Biochemist: What is the target, and what does the binder start as?

Structural biologist: The target is a putative MarR family transcriptional regulator from Microbacterium, possibly just one domain of it. Every structure and outcome here is computed, with no lab measurement behind it.

Target: MDFLHALVRLETTLWSRVEHGLAERGALGLGSLLALRILSRREGAGRVLDVSEELSITVGAASKVVDRLVRGGLVVRRPHPTDGRSSLVSLTPAGDDALTVAGRIAEEQVAAFVGADGLAAIPQLRRLQHLVDGGAAVPA

Biochemist: And this is the starting minibinder: SQLEAEVEELVEMALRIAFKKGLMPDESLFHDEEVRAQLREEARKHFARGGEISLDAAEEIAKKVMGRL

Modelled complex:
């Protein structure tokens, strides 16, 4: 009970604080930053679906973020080589630069807010996520 | 005041839900003071009729304000 409330409040508060820190420095918004990071790790093989799944946002929300990144010249879409129904999304040089700048700001903000002890919790957050993802196993 | 703190908390929840569900036309609206003012107004109305902080209230407010844009 208190666990879910604490998690919702922590996520909402942290997101808002990092958003403000990015905006104060004229950098990308946090949603755009995280989308760029996801797509960058896919090395040109990224899709809107990857953004949707990794951020736990709707496909429509992820599509709007990617469309904004395309309009800003930070990513490009191209047809998937074997699946004509989908597009691959890759960073431009401007996208790489924007990711580096905003990533540094966001990392500094998070570290300042939660401290080293807070950052040491990342493995536990990943463990909890794994449990939630596996908790819907096939019923007997 | 406690009311103003709850208003701001509900506003932040509404903005996050709007982003997550694709209700936000542009993510820059996270910082739009007119949008925030409208969310505060709806949050105050919610509390004035005896409502409490909840995800459902945050989503309802988010839909109402974003639907006007």
């Amino acid at each position: 009970m208190d666990f879910l409330h604490a998690l919702v409040r922590l996520e909402t508060t942290l997101w808002s604080r990092v958003e403000h820190g990015l905006a104060e420095r004229g950098a990308l918004g946090l949603g755009s930053l995280l989308a760029l990071r996801i797509l960058s790790r896919r090395e040109g093989a990224g899709r809107v679906l990857d953004v949707s799944e990794e951020l736990s946002i709707t496909v429509g929300a992820a599509s709007k973020v990617v469309d904004r990144l395309v309009r800003g010249g930070l990513v490009v879409r191209r047809p998937h080589p074997t699946d004509g129904r989908s597009s691959l999304v890759s960073l431009t040089p401007a996208g790489d630069d924007a990711l580096t700048v905003a990533g540094r700001i966001a990392e500094e903000q998070v570290a300042a807010f939660v401290g080293a002890d807070g950052l040491a919790a990342i493995p536990q957050l990943r463990r909890l996520q794994h449990l939630v993802d596996g908790g819907a196993a096939v019923p007997a | 005041s406690q009311l103003e703190a709850e208003v701001e908390e509900l506003v932040e929840m509404a903005l996050r839900i709007a982003f997550k569900k694709g209700l936000m036309p542009d993510e820059s609206l996270f910082h739009d003071e007119e949008v925030r003012a409208q969310l505060r107004e709806e949050a105050r109305k919610h509390f004035a009729r005896g409502g409490e902080i909840s995800l459902d209230a945050a989503e309802e407010i988010a839909k109402k304000v974003m639907g006007r844009l």

How does it sit?

Structural biologist: It uses its first helix and the following loop. On the helix, E9 and R16 form salt bridges with target R9 and E11, and E12 hydrogen-bonds to target S16. F19 nestles among target W15, G31, I57 and V65, while K20 lies against target I57 and makes a backbone hydrogen bond with T58.

In the loop, D26 and E27 pair with target R68, and E27 also hydrogen-bonds to target S32. F30 rests on target W15 and E19, and H31 hydrogen-bonds to that glutamate.

Biochemist: Is F30L with L55F better, worse or a tie?

Structural biologist: Worse, by prediction, and no reliable pose emerges. Leucine removes the aromatic ring that lay against target W15 and E19, while phenylalanine adds bulk where L55, on the third helix, only grazed target V8. Either could be responsible.

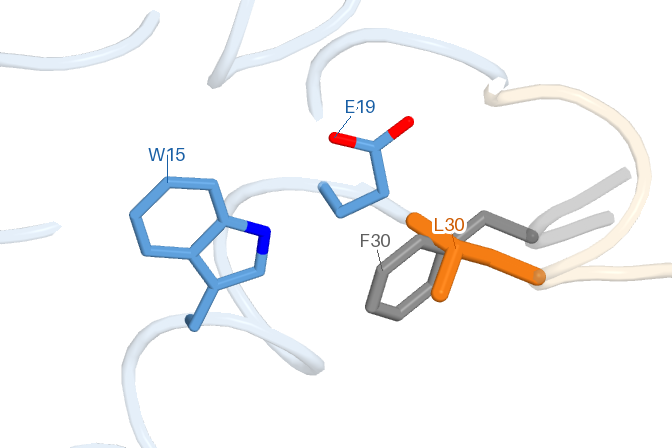
F30L beside target W15 and E19, with the old side chain gray, the new one orange and target residues blue. Dashes in these pictures mark polar contacts in a single prediction; some don't hold up in repeat predictions, and the text doesn't count them.

Biochemist: Would you rate E9K plus K20Q positive, negative or null for affinity?

Structural biologist: Negative, most likely, with the binder's placement uncertain. E9K puts a positive charge where glutamate paired with target R9, so repulsion is plausible. K20Q also changes the side chain lying on target I57.

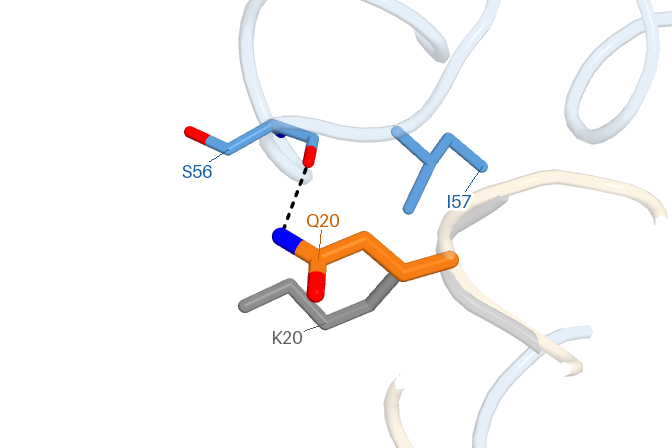
K20Q near target S56 and I57.

Biochemist: Should I worry about F19L, K20F and E27N together?

Structural biologist: Yes, binding is predicted to worsen greatly, and there is no dependable pose. Leucine may fill the hydrophobic site around target W15, I57 and V65 less well. Phenylalanine changes the shape facing target I57, and asparagine lacks the charge that paired with target R68.

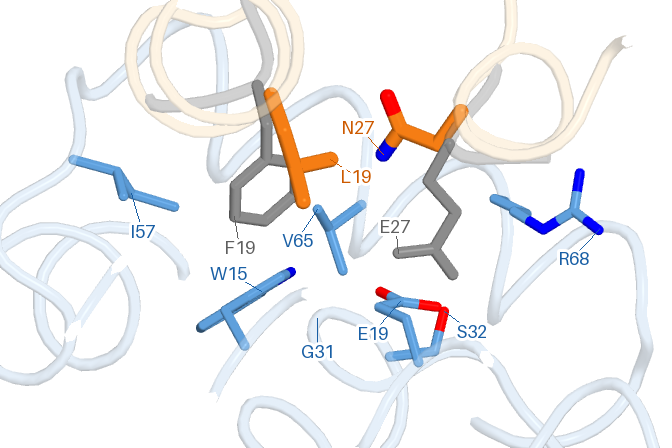
E27N and F19L overlaid on the earlier pose, with target W15, S32, I57, V65 and R68.

Biochemist: Which way, if any, does S28R move binding?

Structural biologist: Predicted binding stays about level, so the parent sequence stands. This loop serine has no consistent target contact. Arginine lies against target R68 but brings like charges together, and those effects may cancel.

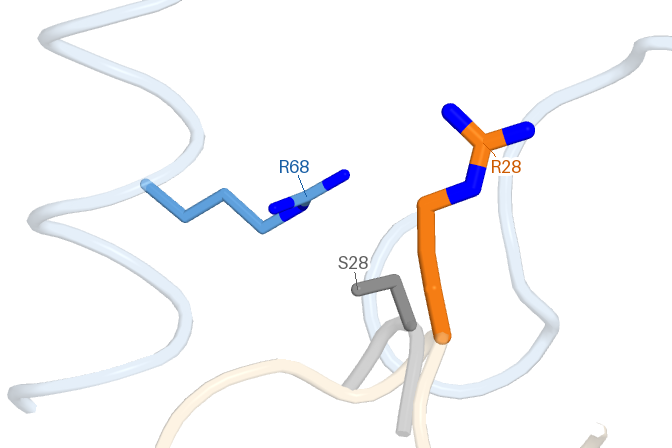
S28R beside target R68.

Biochemist: Does R16L hold the target more firmly than the parent sequence does?

Structural biologist: Yes, more firmly in the prediction, and it is carried forward. Arginine paired with target E11 and lay on W15, and leucine packs against both. Binder K20 takes over the salt bridge to E11, although E27 stops packing on target R68. My inference is that a compact hydrophobic side chain suits the tryptophan's surface while lysine supplies the charge.

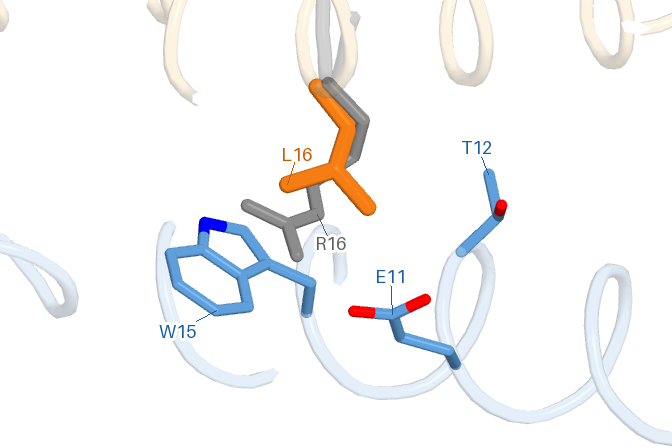
R16L among target E11, T12 and W15.

Biochemist: How would you tag E27H?

Structural biologist: Worse, as modelled. Glutamate hydrogen-bonds to the backbone of target G31 and S32 and to the serine's side chain. Histidine loses those bonds and only leans on target R68. A carboxylate probably suits this cluster of hydrogen-bond donors better than a ring does.

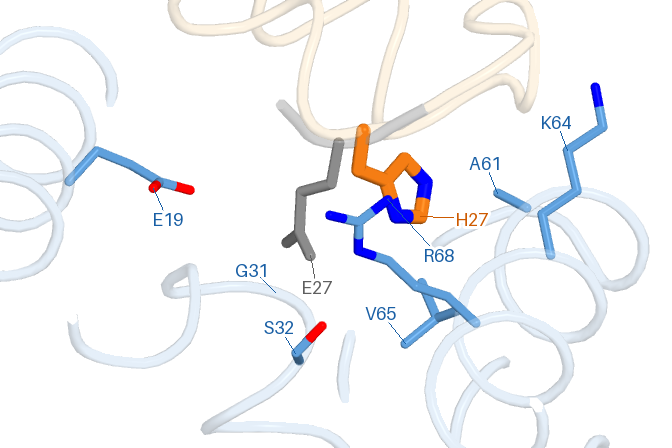
E27H near target G31, S32 and R68.

Biochemist: What is your rating for H31Y?

Structural biologist: Negative for affinity, most likely. Histidine hydrogen-bonds to target E19 and packs against it and A23. Tyrosine contacts target H20 and A23 instead, and binder E27 regains its packing on target R68. That apparently fails to repay the lost bond to E19.

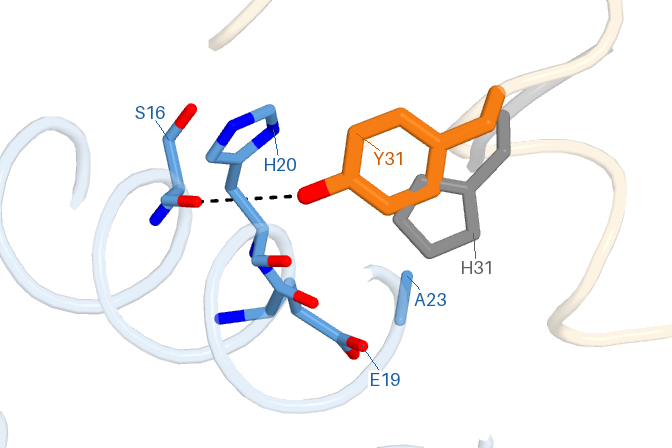
H31Y with target S16, E19, H20 and A23.

Biochemist: Is there cause for concern with L16N, K20H and D26V?

Structural biologist: Yes, predicted binding falls steeply, and the pose is unresolved. Asparagine puts a polar group by target W15, histidine is a poor substitute for lysine opposite target E11, and valine cannot form a salt bridge with target R68. Their separate costs are unknown.

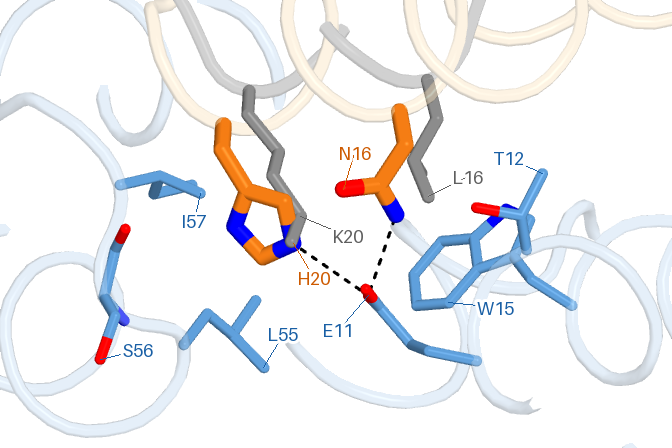
K20H and L16N near target E11, W15 and I57.

Biochemist: Where do M24Q, E27K and F30L take binding?

Structural biologist: Sharply downward in the prediction, with no trustworthy pose. M24, in the loop, only brushes target K64. The likelier culprits are lysine replacing the hydrogen-bond acceptor at target G31 and S32, and the loss of the ring against target W15.

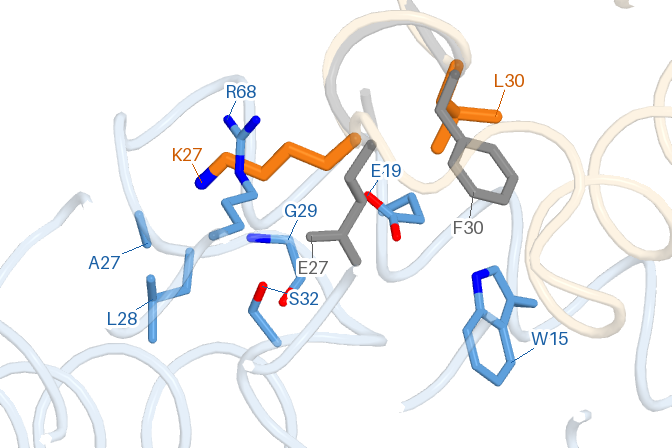
E27K and F30L overlaid on the earlier pose, with target W15, E19, S32 and R68.

Biochemist: Does F30L with L55M give a firmer grip?

Structural biologist: No, a looser one is expected. Leucine at 30 still touches target E19 but no longer W15. Methionine only skims target V8, where the parent's L55 now packs, and binder F19 loses contact with target I57. Thinner hydrophobic packing may explain it, though neither mutation is isolated.

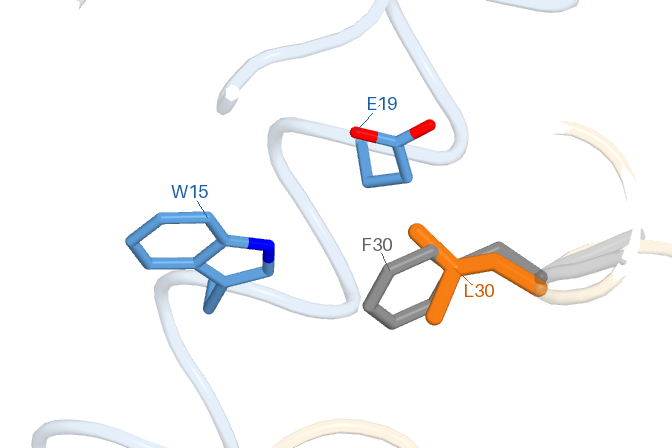
F30L beside target W15 and E19.

Biochemist: Better, worse or a tie for E9R plus K20A?

Structural biologist: Far worse, computationally, and the binder has no clear placement. Arginine would face the like charge of target R9. Alanine is uncharged and short, so it cannot pair with target E11 and offers little to I57.

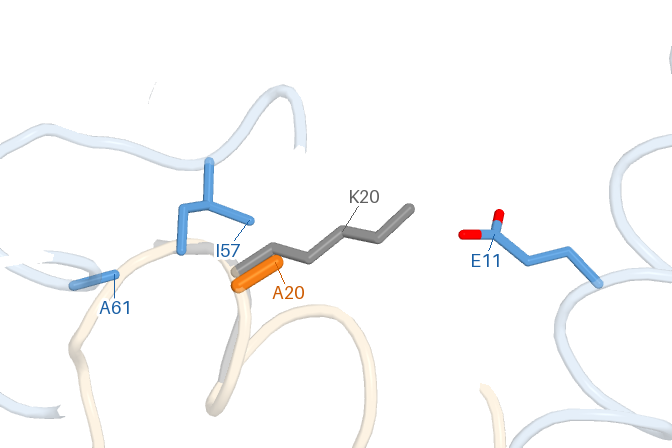
K20A overlaid on the earlier pose, with target E11, I57 and A61.

Biochemist: How do E8R, K21T and S28D rate for affinity?

Structural biologist: Positive, most likely, and this design becomes the parent sequence. Position 8, on the first helix, has no lasting target contact either way. K21 only grazed target T58 and A61, whereas T21 makes a hydrogen bond to T58 involving the backbone. D28 turns a glancing contact with target R68 into a salt bridge.

Binder E27 also gains a bond to the backbone of target L30, while F19 loses target I57. The new polar contacts may account for the gain, but I cannot divide the credit.

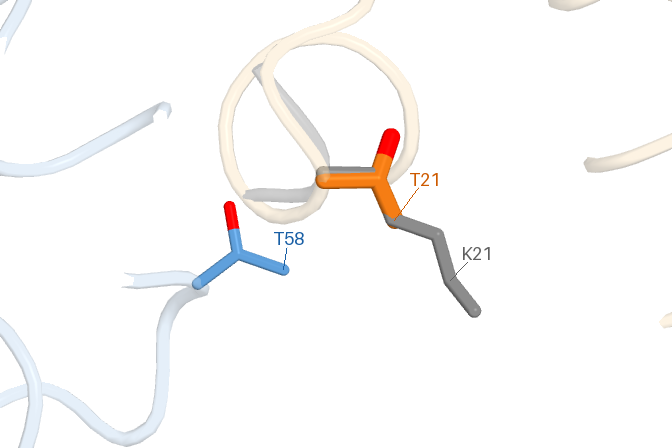
K21T beside target T58.

Biochemist: Should E6K with A18G worry me?

Structural biologist: No, it is predicted to enhance binding, and both mutations are kept. Neither of these first-helix positions touches the target consistently, before or after. Binder F19 regains target I57, and E27 packs on target S32 but loses its bond to L30. Any effect seems indirect, and the contacts do not really explain it.

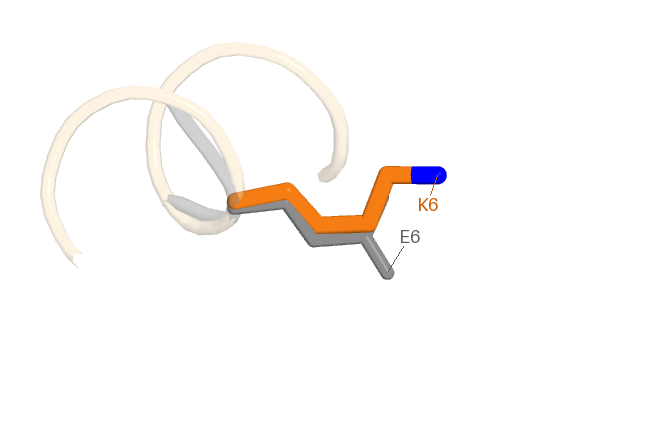
E6K, with no target residue close enough to draw.

Biochemist: In which direction do E9P, E12Q and L16S push binding?

Structural biologist: A long way down, by prediction, without a credible pose. Proline removes the charge facing target R9 and may distort the helix. Glutamine could alter the hydrogen bond to target S16, and serine offers target W15 little hydrophobic surface.

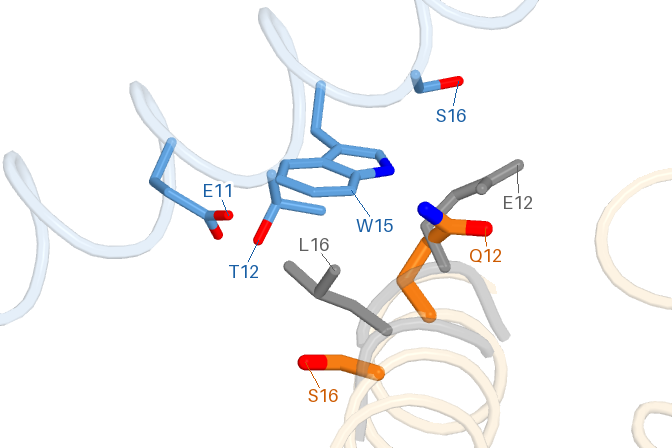
E12Q and L16S near target E11, T12, W15 and S16.

Biochemist: Is the target held more firmly with E27D and D28E?

Structural biologist: No, much less firmly in the model. Both residues still form salt bridges with target R68, and E28 also packs on it. D27 keeps a hydrogen bond to target S32 but loses its packing and the bonds to the backbone of G31 and S32. Aspartate is probably too short to reach them, which suggests charge alone is insufficient.

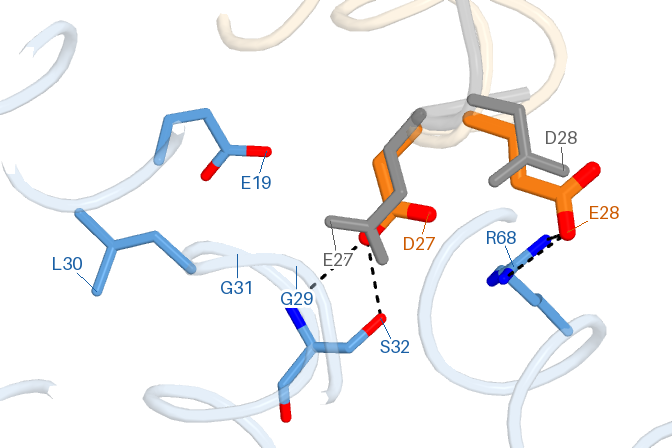
E27D and D28E near target G31, S32 and R68.

Biochemist: Which tag goes on L16I plus F30N?

Structural biologist: Far worse in predicted binding, with no settled pose. Both original side chains pack on target W15. Isoleucine branches closer to the backbone and may fit differently, while asparagine replaces an aromatic ring with a small polar group.

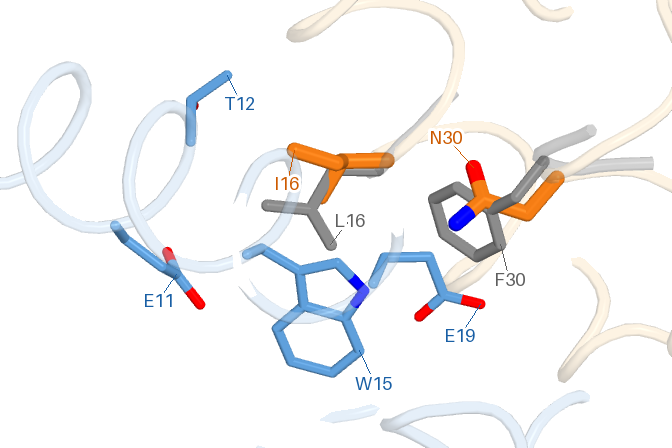
L16I and F30N overlaid on the earlier pose, with target E11, T12, W15 and E19.

Biochemist: Which design comes out best overall?

Structural biologist: The one carrying E6K, E8R, R16L, A18G, K21T and S28D. It is predicted to bind far better than the start, with a confidently modelled interface.

Final sequence: SQLEAKVRELVEMALLIGFKTGLMPDEDLFHDEEVRAQLREEARKHFARGGEISLDAAEEIAKKVMGRL

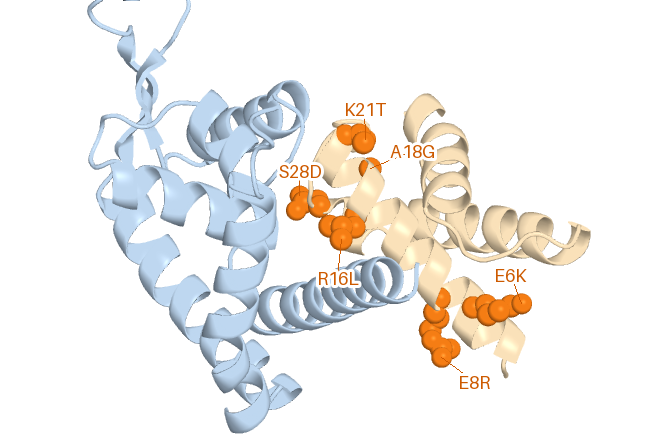
The final complex, with the target pale blue, the binder pale orange and side chains that differ from the start as orange spheres.

Biochemist: So what does this target want from a binder?

Structural biologist: The predictions favor hydrophobic cover for target W15, from leucine at binder position 16 and phenylalanines at 19 and 30. They also favor an acidic loop, with D26, E27 and D28 facing target R68 and the full length of glutamate at 27 reaching the backbone of target G31 and S32. Around these, binder E9 pairs with target R9 and K20 with target E11, while E12 and H31 hydrogen-bond to target S16 and E19.

They disfavor histidine at 27 and tyrosine at 31. Positive charge at 9, polar residues at 16, smaller side chains at 19 or 30, replacing K20 and shortening E27 also look best avoided, though those mutations appear only in combinations.